The target is the bacterial flagellar hook-basal body complex protein FliE.

Target sequence: MRINAMTREQVLPPSRLGTENAGESQGFAGILKDALLSVDGLQKEADKLTEAFISGASVEIHDVMLAAEKARLALDLTVSIRNKLVEAYQEIMRMQI

Starting minibinder sequence: SRNEKIAKKFGVEIIDKVINILKLKNGGDEEEAIEELKEAKEKLEKGKNLKEFLEVLKDYEEALEDVQPEAAKILKEIIEVIEEDIQ

Folding the sequences together gives this model.
Amino acid sequence: MRINAMTREQVLPPSRLGTENAGESQGFAGILKDALLSVDGLQKEADKLTEAFISGASVEIHDVMLAAEKARLALDLTVSIRNKLVEAYQEIMRMQI
Amino acid sequence: SRNEKIAKKFGVEIIDKVINILKLKNGGDEEEAIEELKEAKEKLEKGKNLKEFLEVLKDYEEALEDVQPEAAKILKEIIEVIEEDIQ
């Protein structure tokens, strides 16, 4: 099993967040959707693993650091998307004064 | 159309960000996903898969409504304008 299967809360085995579909069967749409929809979950997972490590639970520091790195990248994605949404909206509405 | 061009630019930028995230992961499975996204980006630049991209945006908008309602409203507007333009 992958490291993600070591979560203490007995979550399902490594699987895509929020979908019934197999990720590879959908191609780019599934990959993109999984990435966009998983951002919030990745941040909360990193927080939970960090707290578990500090509290002395059986969590490796390498796993905490990896989850934190993924969460940081997901946050950067979220911020970048929001900025691009505003830019696209302004271009569509012709509010360029 | 201009709105179509704006939608393609937006989609290309999002796909690029996702590709960068996948490149930082450690594992062989990400290489296949990265290749699929690169192909999708090229098709999107040509307008070939804009409808598929819009469906992803609709799912994302629904997820944002509870977390970032301001961004969700903007995304909903963008989706509606683009749909009207291609229909």
């Amino acid at each position: 099993m992958r490291i993600n299967a070591m979560t203490r809360e007995q979550v399902l085995p490594p699987s895509r967040l929020g979908t019934e579909n197999a990720g590879e069967s959908q191609g780019f749409a599934g990959i993109l959707k999984d990435a966009l929809l998983s951002v919030d979950g990745l941040q909360k997972e990193a927080d939970k693993l960090t707290e578990a490590f500090i509290s002395g639970a059986s969590v490796e520091i390498h796993d905490v650091m990896l989850a934190a790195e993924k969460a940081r990248l997901a946050l950067d994605l979220t911020v970048s998307i929001r900025n691009k949404l505003v830019e696209a909206y302004q271009e569509i509405m012709r509010m360029q004064i | 159309s201009r709105n179509e061009k704006i939608a393609k630019k937006f989609g290309v930028e999002i796909i690029d960000k996702v590709i960068n995230i996948l490149k930082l992961k450690n594992g062989g499975d990400e290489e296949e996903a990265i290749e699929e996204l690169k192909e999708a980006k090229e098709k999107l630049e040509k307008g070939k898969n804009l409808k598929e991209f819009l469906e992803v945006l609709k799912d994302y908008e629904e997820a944002l409504e509870d977390v970032q309602p301001e961004a969700a409203k903007i995304l909903k507007e963008i989706i509606e304008v683009i749909e009207e333009d291609i229909q």

Every structure and outcome here is a computed prediction, and none is a measurement.

## Candidate 1: K73→E

Would ordering the binder with K73→E give us something better than the starting design?

Prediction: No, an equivalent binder. The mutation reverses a charge on the binder's fourth helix, but neither side chain keeps a steady contact with FliE, which probably explains the tolerance. Elsewhere, binder K9 loses its salt bridge to target E91 at no apparent cost. The starting design remains the running best.

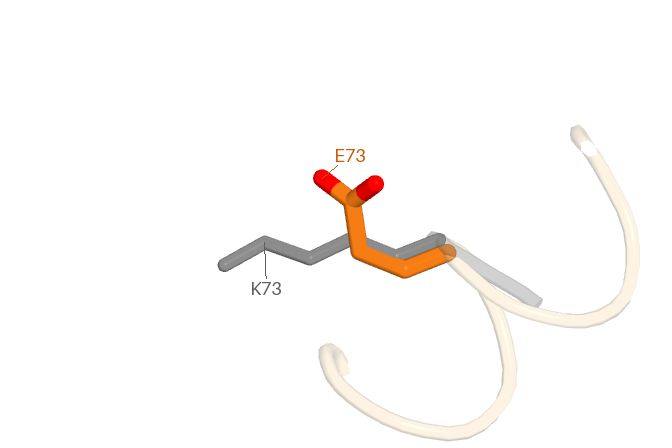
K73→E is shown with the old side chain gray and the new one orange; target residues, blue in the close-ups, are too distant to appear here. These views use one predicted model apiece and draw its polar contacts as dashes; the text goes by what most predictions agree on, which may be fewer bonds.

## Candidate 2: F10→L and L37→F

Does pairing F10→L with L37→F gain or lose affinity, and why?

Prediction: Neither; affinity is conserved. On helix 1, binder L10 keeps the ring's contacts with target K84 and L85 and adds A88. On helix 2, the larger F37 reaches target L32 as well as F28 and I31. Binder I15 also meets target F28, but binder V18 and A33 part from target A35 and I31, respectively. These gains and losses may offset each other, and the pair is set aside.

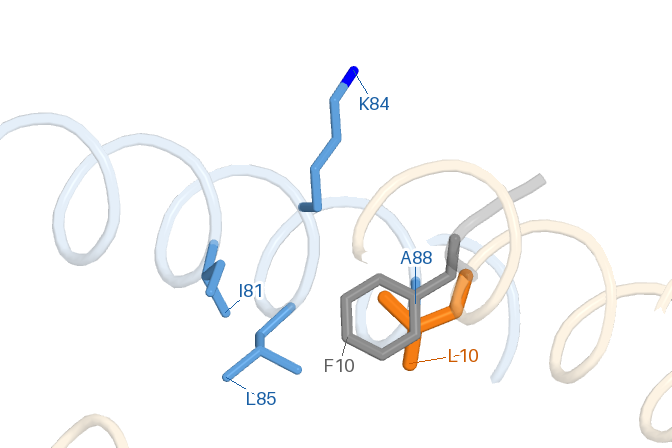
F10→L is shown with target I81, K84, L85 and A88.

## Candidate 3: E52→M

Is E52→M a neutral mutation as far as binding goes?

Prediction: Yes, neutral. Binder E52, on helix 3, rests against target F28, whereas methionine finds no lasting partner. The binder shifts, bringing its I15 to target F28 and its K17 to target I81 and K84, while its K9, V18 and N49 lose contacts. A more hydrophobic side chain presumably offers little unless it is buried. The running best is unchanged.

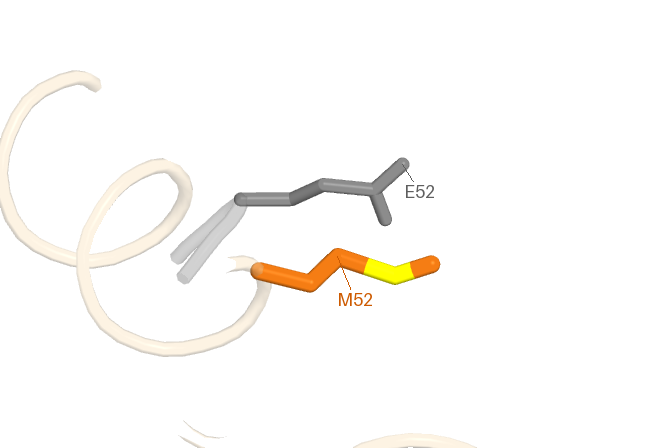
E52→M is shown with the old binder laid onto the new pose and no target residue near enough to draw.

## Candidate 4: Q68→T

How would you rate Q68→T for affinity: positive, negative or null?

Prediction: Null, most likely. Binder Q68 sits in a loop and only grazes target T78 and R82. The shorter threonine has no steady contact, but there seems to be little to lose here. The salt bridge from binder K9 to target E91 also disappears. We keep the starting design.

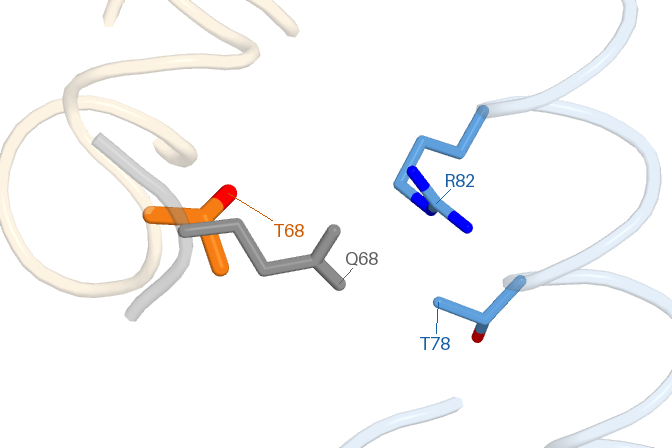
Q68→T is shown beside target T78 and R82.

## Candidate 5: N3→L and Q68→D

Should we expect N3→L with Q68→D to leave binding intact, or change it?

Prediction: Change it, for the better. On helix 1, binder N3 only brushes target I92, while leucine packs against it, matching one hydrophobic side chain with another. In the loop, the negative D68 forms a salt bridge with target R82.

The binder also shifts. Its I15 meets target F28 as its N49 and E52 leave that ring, and its V18 leaves target A35. Binder K17 now touches target I81 and hydrogen-bonds to S80. Either mutation could drive the gain, and both are carried into the new running best.

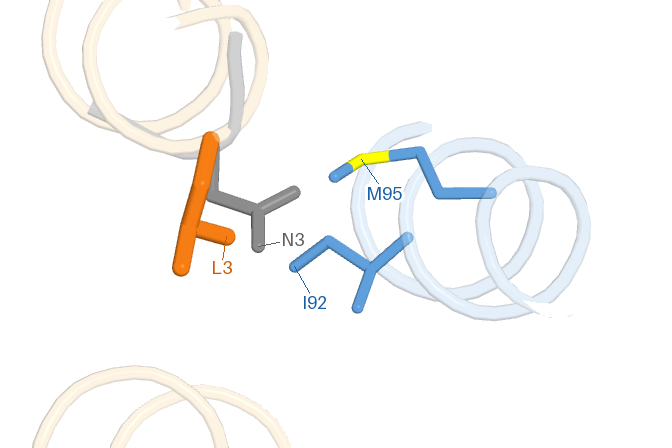
N3→L is shown near target I92 and M95, with the old binder laid onto the new pose.

## Candidate 6: K41→E and I78→L

Is the variant with K41→E and I78→L a stronger or weaker binder than the running best?

Prediction: Much weaker. The binder can no longer be placed reliably on FliE. In the running best, its K41 on helix 2 has no steady partner, while its I78 on helix 4 nestles against target L85, Y89 and I92. Leucine branches differently and may fit that patch poorly, although the charge reversal could also be responsible. Neither mutation is kept.

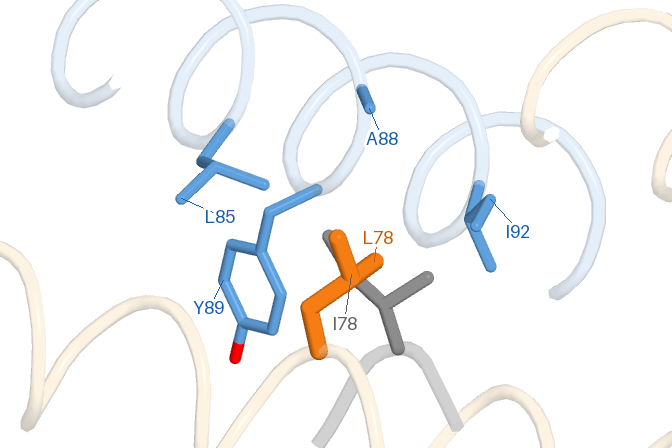
I78→L is shown with target L85, A88, Y89 and I92.

## Candidate 7: Y60→I

Would ordering Y60→I give us a better binder than we have now?

Prediction: Yes, a better binder. Binder Y60, on helix 3, touches target L32, L36 and I81. Isoleucine keeps only L32, and binder F10 loses target K84, so the contacts alone do not explain the gain. Perhaps a compact side chain without a hydroxyl settles more easily against this hydrophobic surface. I60 joins the running best.

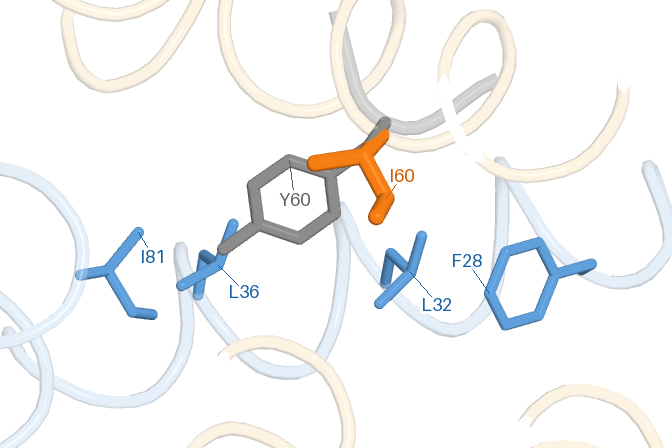
Y60→I is shown among target F28, L32, L36 and I81.

## Candidate 8: A63→E

Does A63→E gain or lose affinity compared with the running best?

Prediction: It loses a great deal. Binder A63, on helix 3, tucks its methyl group against target L32 and K33, and with glutamate no dependable bound arrangement emerges. Pairing with that lysine might look attractive, but a long, charged side chain probably cannot fit so close to the leucine. Alanine stays.

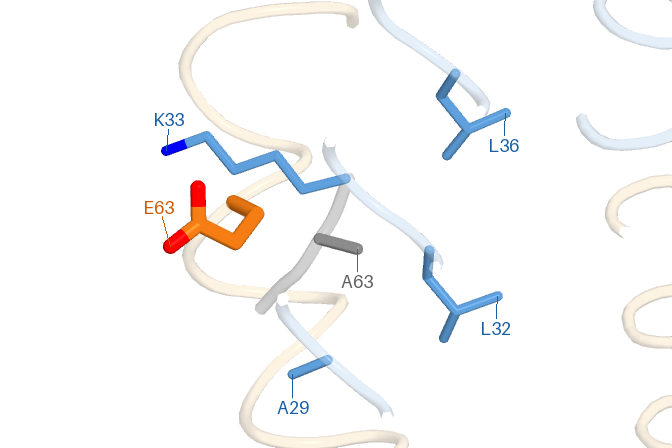
A63→E is shown with target A29, L32, K33 and L36, the variant laid onto the earlier design's pose.

## Candidate 9: L3→F

Is L3→F neutral for binding?

Prediction: Yes, neutral. Binder F3 keeps leucine's contact with target I92 and extends to M95 and Q96, while binder F10 regains target K84. The ring's extra contacts lie near the end of the target chain and may be too exposed to add much. The running best keeps L3.

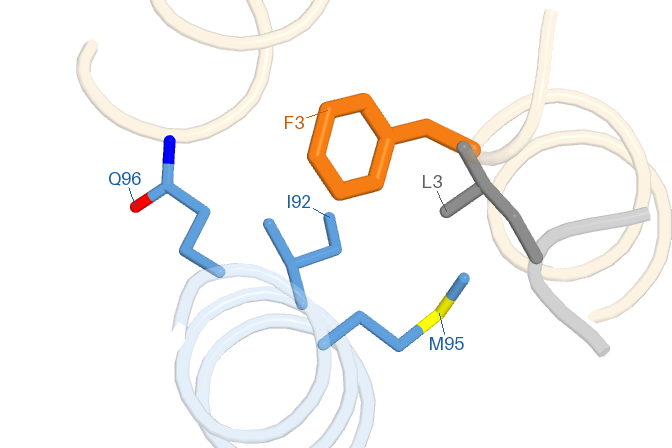
L3→F is shown beside target I92, M95 and Q96.

## Candidate 10: L24→F

Is L24→F positive, negative or null for affinity?

Prediction: Strongly negative, most likely. Binder L24, at the end of helix 1, fits against target L73 and A74. Phenylalanine keeps L73 but trades A74 for K70. Farther along, binder E13 loses its salt bridge to target K84, although binder F10 gains contact with that lysine. The ring may be too bulky for leucine's niche, disturbing how the helix lies. We keep L24.

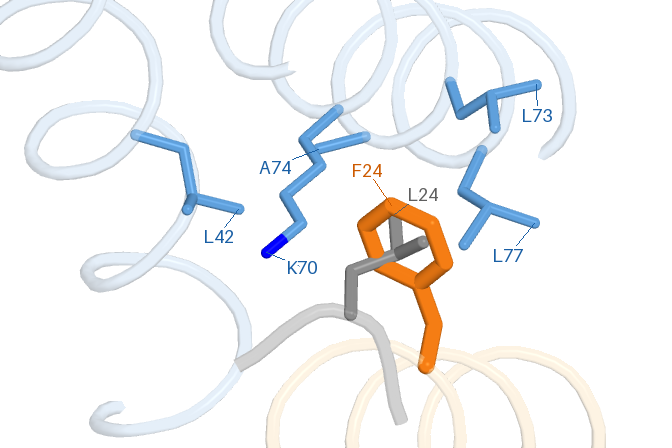
L24→F is shown with target L42, K70, L73, A74 and L77.

## Candidate 11: L64→F

Should we expect L64→F to change binding, or leave it intact?

Prediction: Leave it intact. Binder L64, on helix 3, leans on target L36, and phenylalanine reaches both L36 and I81. This site appears to have room for a larger hydrophobic group without rewarding it. The running best stays as it is.

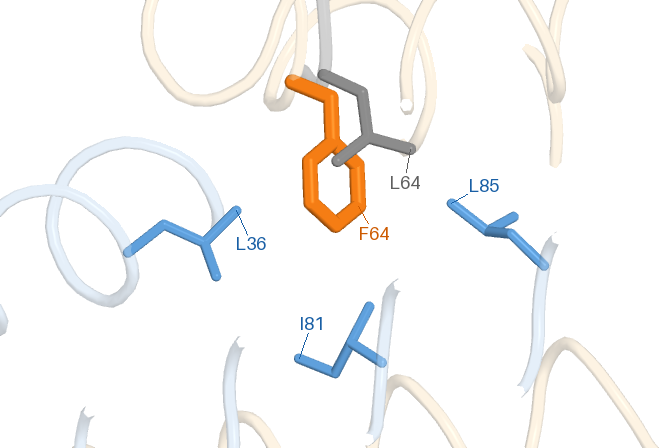
L64→F is shown among target L36, I81 and L85.

## Candidate 12: E13→L and L75→F

Do E13→L and L75→F together make a stronger or weaker binder?

Prediction: Weaker. On helix 1, binder L13 still touches target K84 but cannot form glutamate's salt bridge. On helix 4, binder F75 meets target L85, as leucine does. Elsewhere, binder K17, I78 and V81 lose target K84, Y89 and I92, respectively. The missing charge pair, crowding by the ring or both could be to blame, and the mutations are dropped.

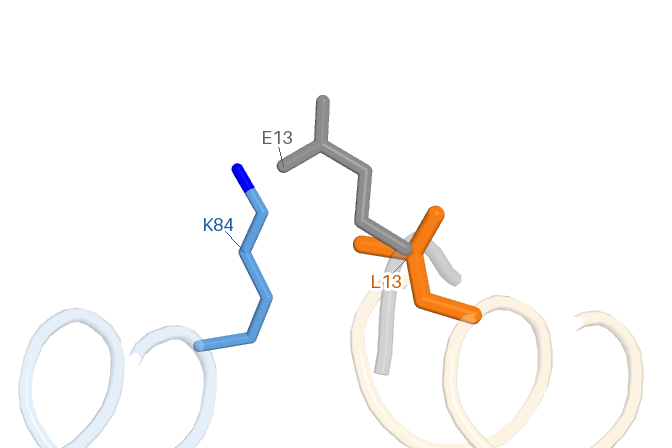
E13→L is shown beside target K84.

## Candidate 13: L64→D

Would we get a better binder by ordering L64→D?

Prediction: No, a far worse binder. Binder L64 makes a hydrophobic contact with target L36, whereas the aspartate variant yields no trustworthy model of the complex. Since phenylalanine is tolerated here, the likely problem is the cost of taking a charged group out of water and placing it against a nonpolar surface. Leucine stays.

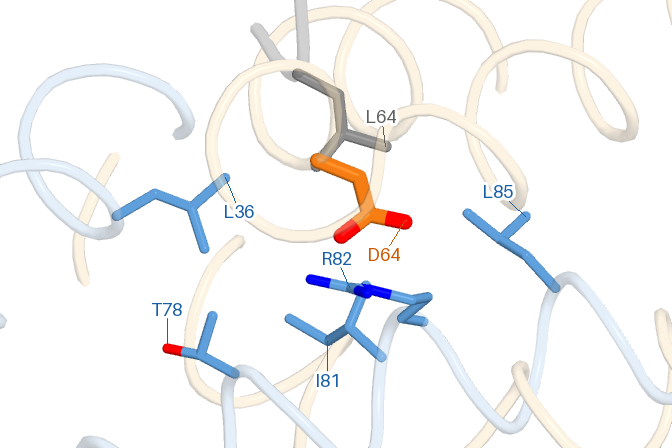
L64→D is shown with target L36, T78, I81, R82 and L85, the variant laid onto the earlier design's pose.

## Candidate 14: N20→K

Does the N20→K variant gain or lose affinity for FliE?

Prediction: Neither; affinity is conserved. At this position on the binder's first helix, both asparagine and lysine lie against target L77. Lysine can plausibly offer its carbon chain while leaving its charge in water. Binder A33 and V56 lose target I31 and F28, respectively, with no evident penalty. The mutation is not carried forward.

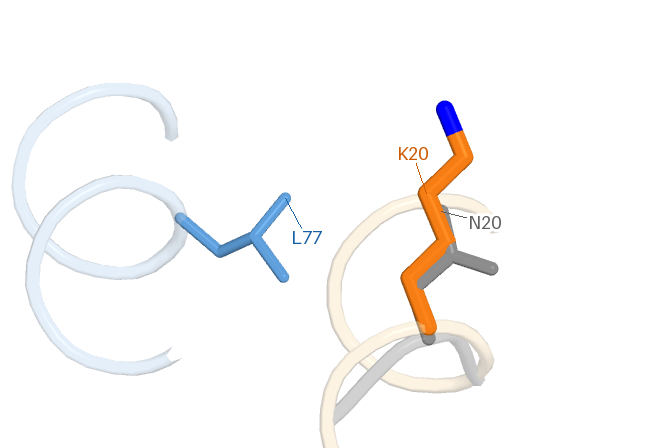
N20→K is shown beside target L77.

## Candidate 15: L24→W

As far as binding goes, is L24→W neutral?

Prediction: No, it is highly detrimental. Like phenylalanine, binder W24 touches target K70 and L73 and gives up A74. Binder F10, I14 and N20 also lose target A88, L85 and L77, respectively, while binder L3 picks up target M95. Both aromatic replacements fare badly, suggesting that bulk here keeps helix 1 from seating properly. The running best retains L24.

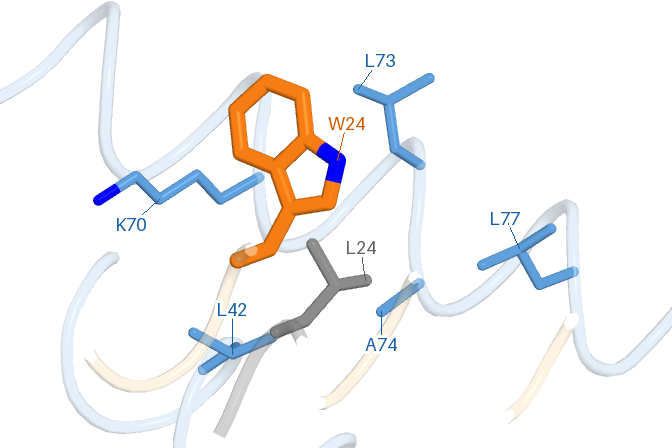
L24→W is shown with target L42, K70, L73, A74 and L77.

## Candidate 16: K17→A and N20→I

How does K17→A with N20→I rate for affinity: positive, negative or null?

Prediction: Null, most likely. Binder K17 stretches across target L77, S80, I81 and K84, and alanine retains just the hydrophobic L77 and I81. Binder I20 touches target L77, as asparagine does. Either lysine's longer reach matters little or isoleucine makes up for its loss. Neither mutation is adopted.

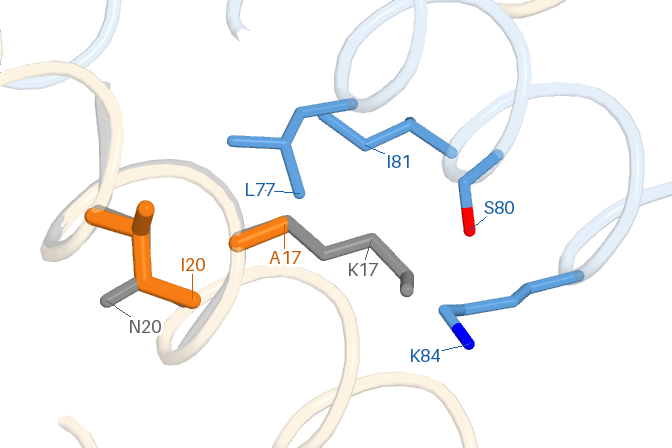
K17→A and N20→I are shown with target L77, S80, I81 and K84.

## Candidate 17: F10→L

Should we expect F10→L on its own to leave binding intact, or change it?

Prediction: Change it, greatly for the better. Binder F10 contacts target L85 and A88, and leucine keeps both while adding K84. Binder A33 loses target I31. A smaller, more flexible side chain may sit more snugly against the target helix, and L10 enters the running best.

Yet L10 has these same partners in candidate 2, which shows no predicted gain, so contacts alone do not explain the result. There, L37→F may mask the benefit, or the benefit may depend on the mutations adopted since.

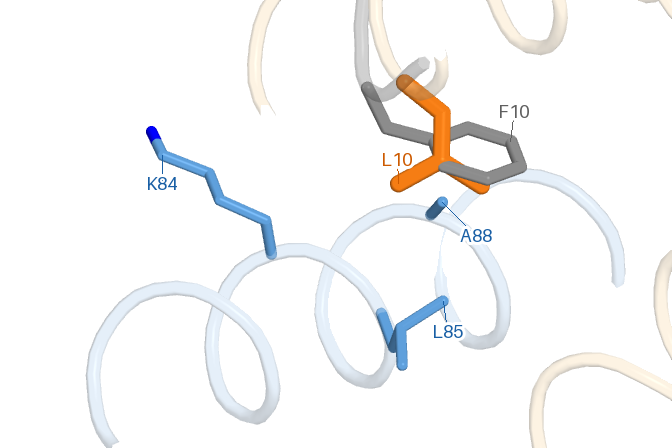
F10→L is shown beside target K84, L85 and A88.

## What FliE wants from a binder

The best design of the series carries N3→L, F10→L, Y60→I and Q68→D, and is predicted to bind far better than the start, with a confidently modelled interface.

Final sequence: SRLEKIAKKLGVEIIDKVINILKLKNGGDEEEAIEELKEAKEKLEKGKNLKEFLEVLKDIEEALEDVDPEAAKILKEIIEVIEEDIQ

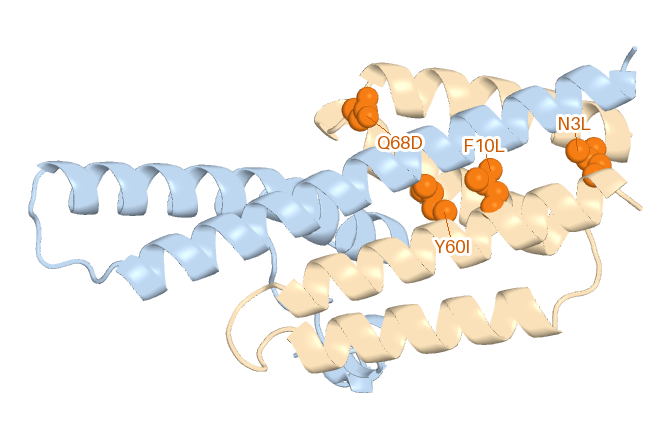
The whole final complex is shown with the target pale blue, the binder pale orange and the side chains that differ from the start as orange spheres.

The predictions favor hydrophobic side chains of moderate size against two helical stretches of FliE. Along the stretch from target L73 to I92, binder L3, I6, L10, I14, I21 and L24 pack from helix 1, and I74, L75, I78 and V81 from helix 4. Target F28, I31, L32 and L36 are covered by binder residues including I15, V18, L37, I60, A63 and L64. Single mutations support leucine over phenylalanine at binder position 10, at least in this background, and isoleucine over tyrosine at 60.

Around this packing, the favored design sets acidic residues against FliE's basic ones: binder E13 with target K84, binder D66 with target K33, and binder D68 and E70 with target R82. The separate worth of these salt bridges is uncertain, since no variant isolates one.

The predictions argue against aromatic bulk at binder position 24 and acidic side chains at 63 or 64. Paired mutations also suggest caution in replacing binder E13, L75 or I78. Phenylalanine at binder position 3 or 64 adds contacts without a predicted gain, so fit appears to matter more than touching as much of FliE as possible.